Client: How does a binder grip a site where leucines lie among charged side chains and exposed backbone, mixing greasy surface with groups that like water?

The target is a Bacillaceae methylated-DNA--[protein]-cysteine S-methyltransferase: MTYYYTYYHHPLAGDLYLLANEEQLVSISFGEDDFKKRRKKLNVTINKEHLVFTKIIPLLSAYLNGEVVDFPVVCILNGTEFQRLVWEEISKIPRGETRTYSEIAAAIKRPLAVRAVGQASRANPFPFIIPCHRVVGKNGTLTGYAGSRIHIKELLLKGEQIGQRAFQ

The starting minibinder is: QLVGPAEATDEDGKRVTLTELRLRRLKNAETDDTYFASFSSDDPDSPIKGGLGEAVRTDDPNTFDVDAIYLDKDRKLRESKLRIRLLQ

Computed backbone of the complex, before any changes:
Amino acid sequence: MTYYYTYYHHPLAGDLYLLANEEQLVSISFGEDDFKKRRKKLNVTINKEHLVFTKIIPLLSAYLNGEVVDFPVVCILNGTEFQRLVWEEISKIPRGETRTYSEIAAAIKRPLAVRAVGQASRANPFPFIIPCHRVVGKNGTLTGYAGSRIHIKELLLKGEQIGQRAFQ
Amino acid sequence: QLVGPAEATDEDGKRVTLTELRLRRLKNAETDDTYFASFSSDDPDSPIKGGLGEAVRTDDPNTFDVDAIYLDKDRKLRESKLRIRLLQ
Repeated sequence: MTYYYTYYHHPLAGDLYLLANEEQLVSISFGEDDFKKRRKKLNVTINKEHLVFTKIIPLLSAYLNGEVVDFPVVCILNGTEFQRLVWEEISKIPRGETRTYSEIAAAIKRPLAVRAVGQASRANPFPFIIPCHRVVGKNGTLTGYAGSRIHIKELLLKGEQIGQRAFQ
Repeated sequence: QLVGPAEATDEDGKRVTLTELRLRRLKNAETDDTYFASFSSDDPDSPIKGGLGEAVRTDDPNTFDVDAIYLDKDRKLRESKLRIRLLQ
């Protein structure tokens, strides 16, 4: 099976790598190193004109520039049953709101699995679309791989809070 | 929407060139002079990589006071008041 990729640069997010099959988005990766891990053992070909990419890139750009954006893109959600439960619950978090890892754990009826929820959140294959940046630690603290993603999460949350007051 | 290159001045008076400033009016603002600002620089040595904030137009129609949060050249998050002038 052939997969397609492209990359898209934004000053806030850096280099984003997009991976798709024939019709569906497969992943969004932060930087080439993360992309190489996701493409492992896949036959990939660059295709900047793939219909999924031409649809999503303008939406990513608008979103990262602070606009209110929906992502009407078909995504393959490959993961364990636990991961999919976590990602589905995260997808329900409205723009401008947050939930704690404990609240996600309780919502999927796994209240003792808070650490595992955090691991599933970090494994999210579709940042921005599945809004893992809206999941925070107790007292609103940001957790995860601090150096590479925590500052982007903080910017996204601030932009969403300001943008709640934005017009249509 | 206003879009173009810009120059930011920080609280210490330091000038920073921005490749792009985007301004969109805020609907529920107290005045018509309040905007959502997003901004960036393509210069790898810029002290401001990119950021955003709430902006208020000054007496100069091309200059805005921005309560900004931005990434510096080391990609660390900073909060600062910036005065940003949209260039023609």

Consultant: We can compare each mutation with the working design, meaning the best so far. All structures and effects here come from computed models of the interface, not from measurement.

Client: Take glutamate 54 to aspartate. This binder strand residue forms a salt bridge with target Arg165.

Consultant: Predicted binding is weaker, so glutamate stays. The bridge survives, but binder Phe36 and Leu52 lose contact with target Gly159, suggesting that the packing nearby adjusts unfavorably.

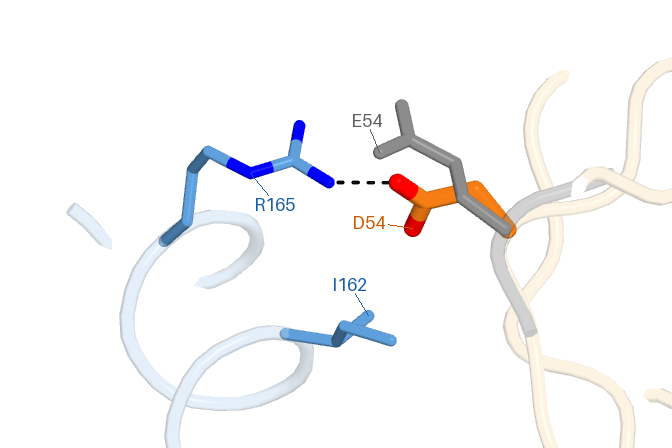
Glutamate 54 to aspartate, with the old side chain gray, the new one orange, and target Ile162 and Arg165 blue. Throughout, dashed lines are the polar contacts of just the one model drawn; only those that persist from model to model count as bonds in the text.

Client: What about glycine 50 to histidine, on the same strand? The glycine only grazes target Leu12.

Consultant: That scores above the start and becomes the working design. His50 rests against target His10, Pro11 and Leu12 and hydrogen-bonds to the Leu64 backbone. Either the packing or that bond could account for the gain.

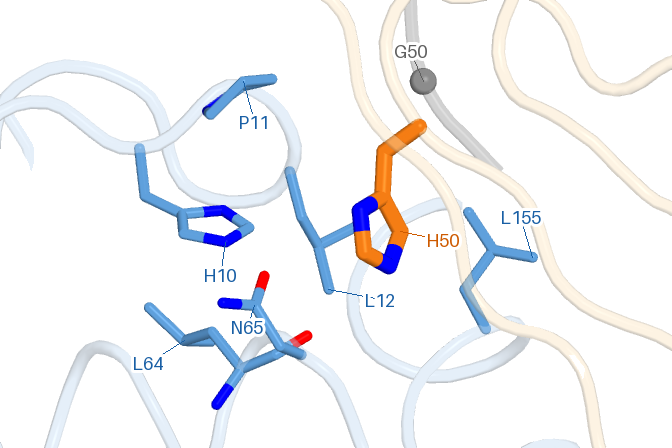
Glycine 50 to histidine, with target His10, Pro11, Leu12 and Leu64.

Client: And leucine 26 to glutamate, in a loop lying against target Arg165 and Ala166?

Consultant: The predicted effect is strongly negative. Glu26 touches target Phe167 instead, and binder Arg25 loses its backbone hydrogen bond to that residue. A charge here probably unsettles the loop.

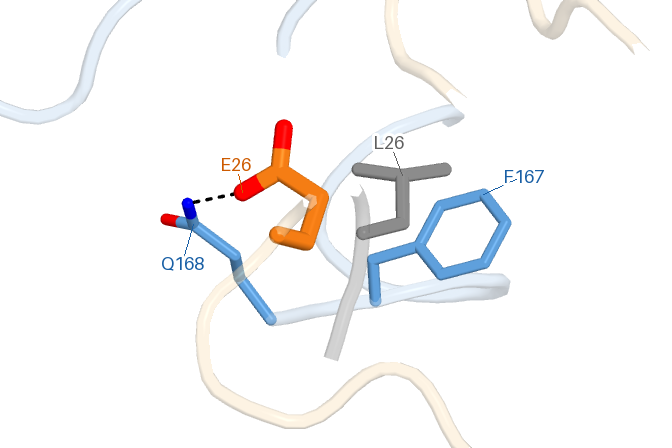
Leucine 26 to glutamate, with target Phe167 and Gln168 and the old binder overlaid on the new pose.

Client: Binder Leu77, on a strand, meets target helix residues His151, Glu154 and Leu155. How does leucine 77 to isoleucine fare?

Consultant: It scores below the working design. Isoleucine keeps the same partners, so local contacts don't explain why, though binder Arg22 loses its salt bridge to target Glu67.

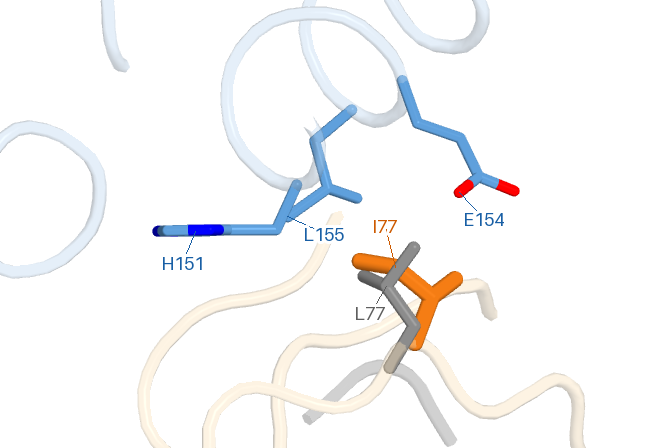
Leucine 77 to isoleucine, with target His151, Glu154 and Leu155.

Client: What of arginine 25 to valine? This strand residue touches target Phe167, and their backbones share a hydrogen bond.

Consultant: The mutant is predicted to bind more weakly. Valine merely brushes target Ala166, and binder Lys27 loses its backbone bond to target Arg165. Arginine may help align the two chains here.

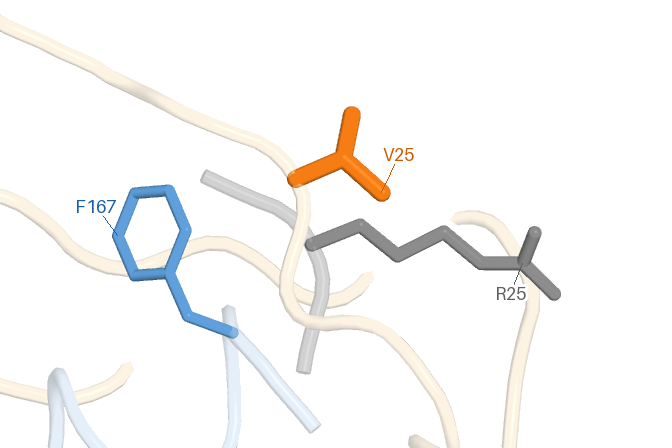
Arginine 25 to valine, with target Phe167.

Client: And leucine 71 to threonine, where a binder strand contacts target His151 and Leu155?

Consultant: Predicted binding is much weaker. Threonine keeps His151 but loses Leu155, probably being too short and polar to cover that hydrophobic side chain.

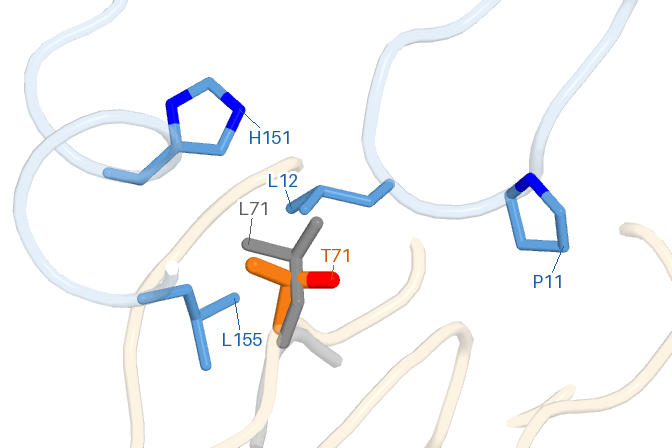
Leucine 71 to threonine, with target His151 and Leu155.

Client: Binder Arg22 reaches from its strand to form a salt bridge with target Glu67. What does arginine 22 to asparagine do?

Consultant: It scores far below the working design. Asn22 still hydrogen-bonds to Glu67, but a short, neutral amide seems a poor substitute for arginine's reach and charge.

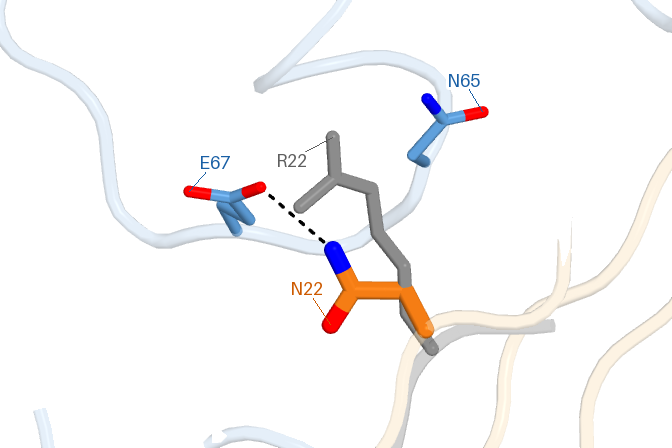
Arginine 22 to asparagine, with target Asn65 and Glu67.

Client: How about leucine 77 to alanine, again starting from contacts with target His151, Glu154 and Leu155?

Consultant: This is predicted to bind more tightly and is carried forward. Ala77 touches target His151 and hydrogen-bonds to it through its own backbone, while binder Lys76 also gains contact there. A smaller side chain plausibly lets the strand approach.

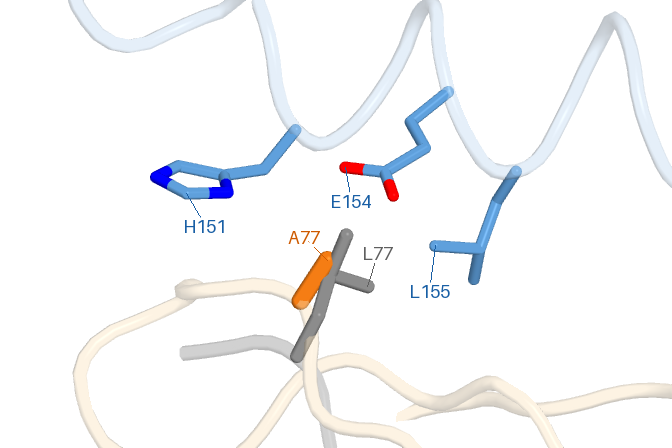
Leucine 77 to alanine, with target His151, Glu154 and Leu155.

Client: And leucine 26 to methionine, in the loop beside target Arg165 and Ala166?

Consultant: By the model, it is less likely to bind. Methionine retains Ala166 but loses Arg165, as glutamate does. Despite new contacts elsewhere, leucine's branched shape appears to fit better.

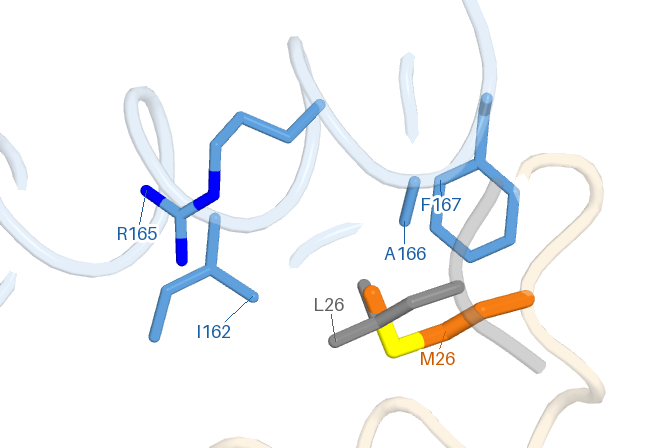
Leucine 26 to methionine, with target Arg165, Ala166 and Phe167.

Client: What happens with alanine 77 to phenylalanine, given alanine's packing and backbone bond with target His151?

Consultant: The predicted effect is large and negative. The ring meets target Glu154 and Leu155, but binder positions 76 and 77 both lose His151. Bulk probably holds the strand away.

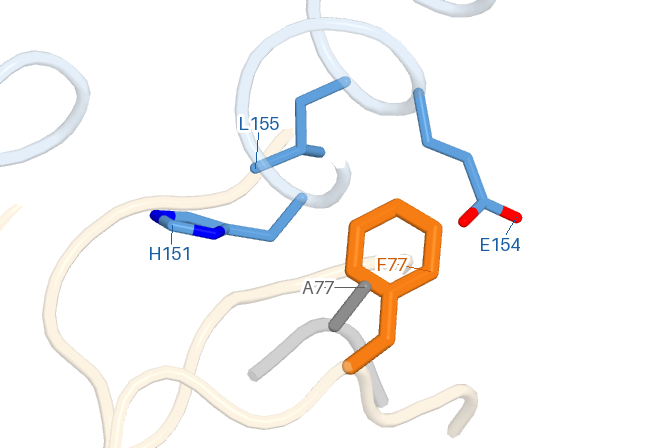
Alanine 77 to phenylalanine, with target His151, Glu154 and Leu155.

Client: This round is aspartate 42 to glutamate, in a loop that just skims target Pro11. What follows?

Consultant: Predicted binding is essentially unchanged, and aspartate stays. Glu42 finds no lasting partner on the target, so its extra length probably goes into solvent.

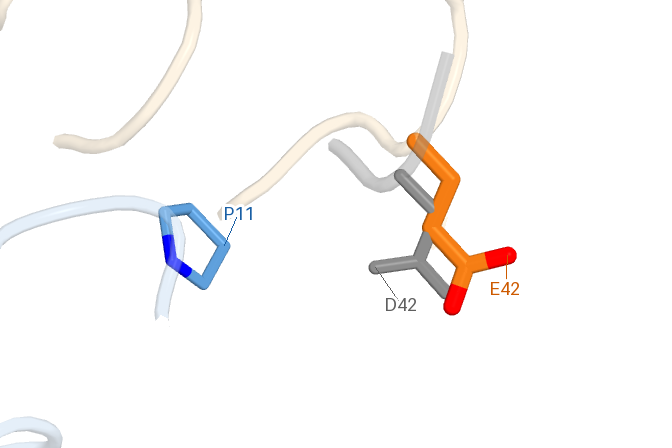
Aspartate 42 to glutamate, with target Pro11.

Client: And leucine 52 to arginine? The leucine sits on a strand against target Leu155, Lys158 and Gly159.

Consultant: Predicted binding is stronger, so Arg52 joins the working design. It keeps Leu155 and Gly159 and hydrogen-bonds to the backbone of target Leu64, while binder Glu79 gains a salt bridge with target Lys158. Arginine's hydrocarbon stem apparently supplies packing while its tip reaches a polar partner.

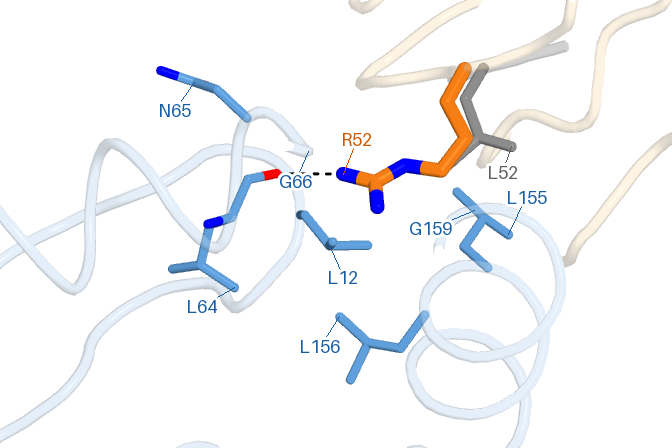
Leucine 52 to arginine, with target Leu64, Leu155 and Gly159.

Client: Binder Leu71 now touches target Leu12, His151 and Leu155. What about leucine 71 to glutamate?

Consultant: That is predicted to bind far more weakly. Glu71 hydrogen-bonds to His151 but gives up both target leucines. Together with threonine, it suggests that this position needs a nonpolar side chain.

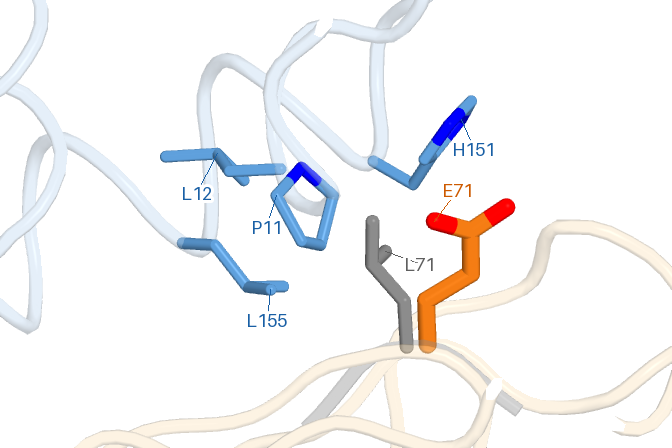
Leucine 71 to glutamate, with target Leu12, His151 and Leu155.

Client: How does phenylalanine 36 to histidine compare? That strand residue covers target Gly66, Gly159 and Ile162.

Consultant: It scores far below the working design. The binder shifts, and His36 hydrogen-bonds to the backbone of target Asn65 and contacts Gly66 and Glu67, leaving Gly159 and Ile162. Glycines expose flat surfaces, which likely suit the larger, nonpolar ring.

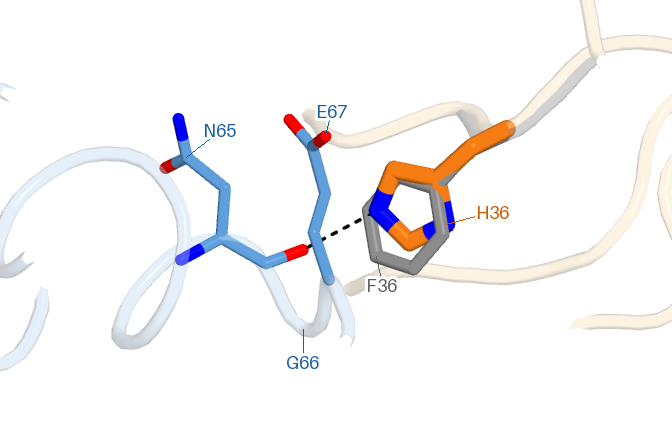
Phenylalanine 36 to histidine, with target Asn65, Gly66 and Glu67 and the old binder overlaid on the new pose.

Client: And glutamate 54 to tyrosine? The glutamate now makes only glancing contact with target Ile162 and Arg165.

Consultant: The model makes this mutant much less likely to bind. Tyrosine settles against Ile162, and the contacts offer no clear reason for the drop.

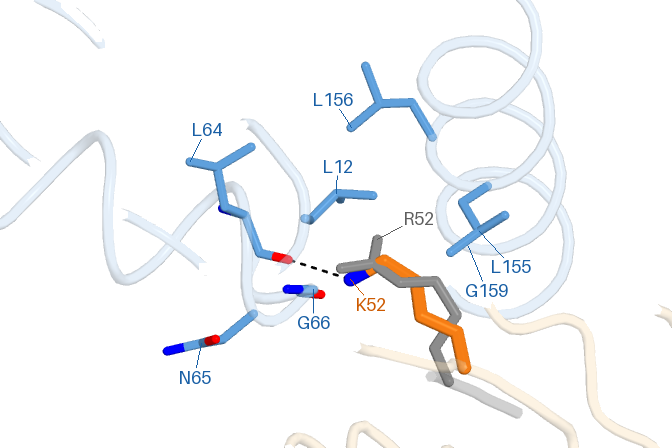
Glutamate 54 to tyrosine, with target Ile162 and Arg165.

Client: From those same faint contacts, what does glutamate 54 to aspartate do in the present working design?

Consultant: The predicted effect is again negative. Asp54 touches target Ile162 and forms a salt bridge with Arg165, but binder Glu79 loses its bridge to target Lys158. Engaging the shorter acid may cost contacts elsewhere.

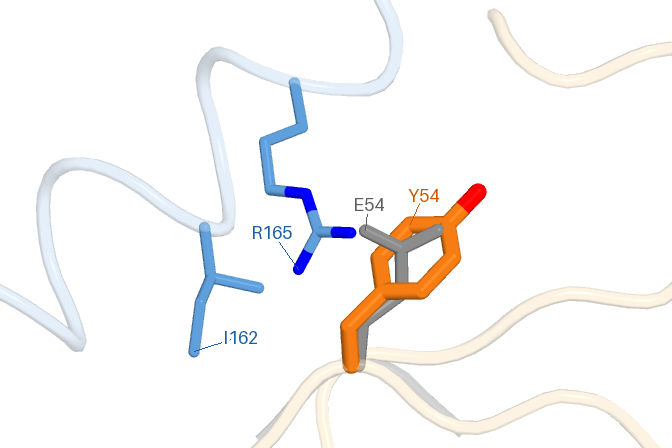
Glutamate 54 to aspartate, with target Ile162 and Arg165.

Client: What about arginine 52 to lysine, where arginine bonds to the backbone of target Leu64 and lies against Leu155 and Gly159?

Consultant: It scores below the working design. Lysine preserves the hydrogen bond but loses the packing. Leucine offers packing without that bond, so arginine's advantage seems to be doing both.

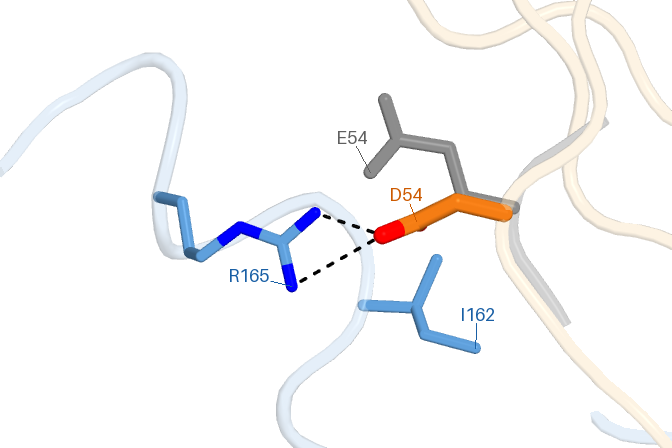
Arginine 52 to lysine, with target Leu64, Leu155 and Gly159.

Client: And histidine 50 to glycine, removing the ring that rests on target His10, Pro11 and Leu12?

Consultant: It scores about the same, and histidine stays. Glycine hardly reaches target Leu12 and Leu155, while binder Arg22 regains its bridge to target Glu67. Histidine may matter less now that binder Arg52 supplies the bond to target Leu64.

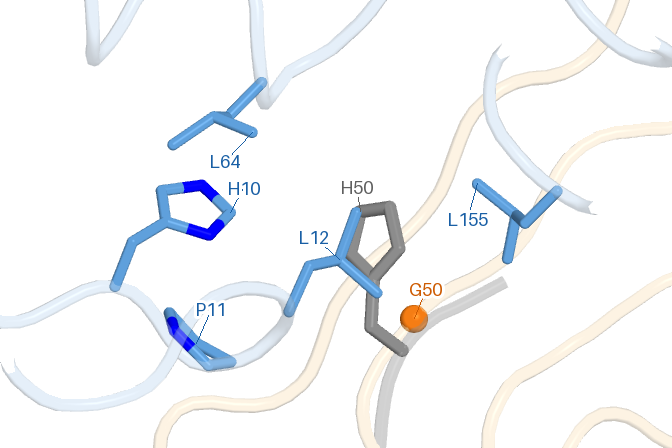
Histidine 50 to glycine, with target His10, Pro11, Leu12 and Leu64.

Client: Which design comes out best overall?

Consultant: The one combining glycine 50 to histidine, leucine 52 to arginine and leucine 77 to alanine. It scores far above the start, and its interface is predicted with confidence.

Its sequence is: QLVGPAEATDEDGKRVTLTELRLRRLKNAETDDTYFASFSSDDPDSPIKHGRGEAVRTDDPNTFDVDAIYLDKDRKARESKLRIRLLQ

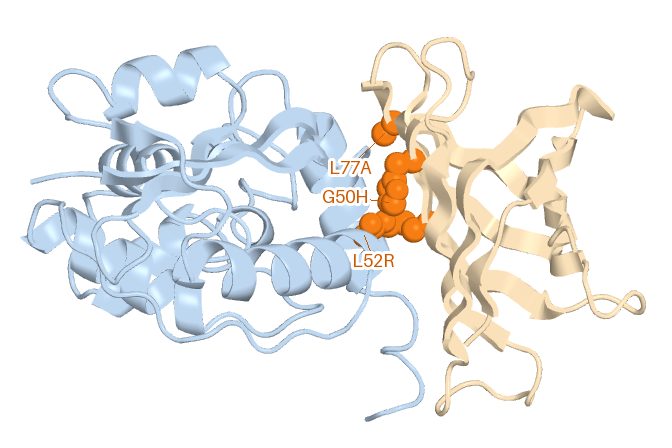
The final complex, with the target pale blue, the binder pale orange and the changed side chains as orange spheres.

Client: So what does this target want from a binder?

Consultant: The predictions favor hydrophobic packing bordered by hydrogen bonds to the target's backbone. Binder Leu71 covers target Leu12 and Leu155, and binder Phe36 lies over target Gly66, Gly159 and Ile162. Binder position 52 does best with arginine, which both packs and reaches target Leu64, and position 77 with a small residue that lets its backbone meet target His151. With those in place, binder His50 appears dispensable.

They also favor keeping binder Arg22, Arg25, Leu26 and Glu54, even where their contacts look sparse. They disfavor polar replacements at binder positions 36 and 71, bulk at 77 and an acid at 26. A new hydrogen bond does not appear to repay the loss of central hydrophobic packing.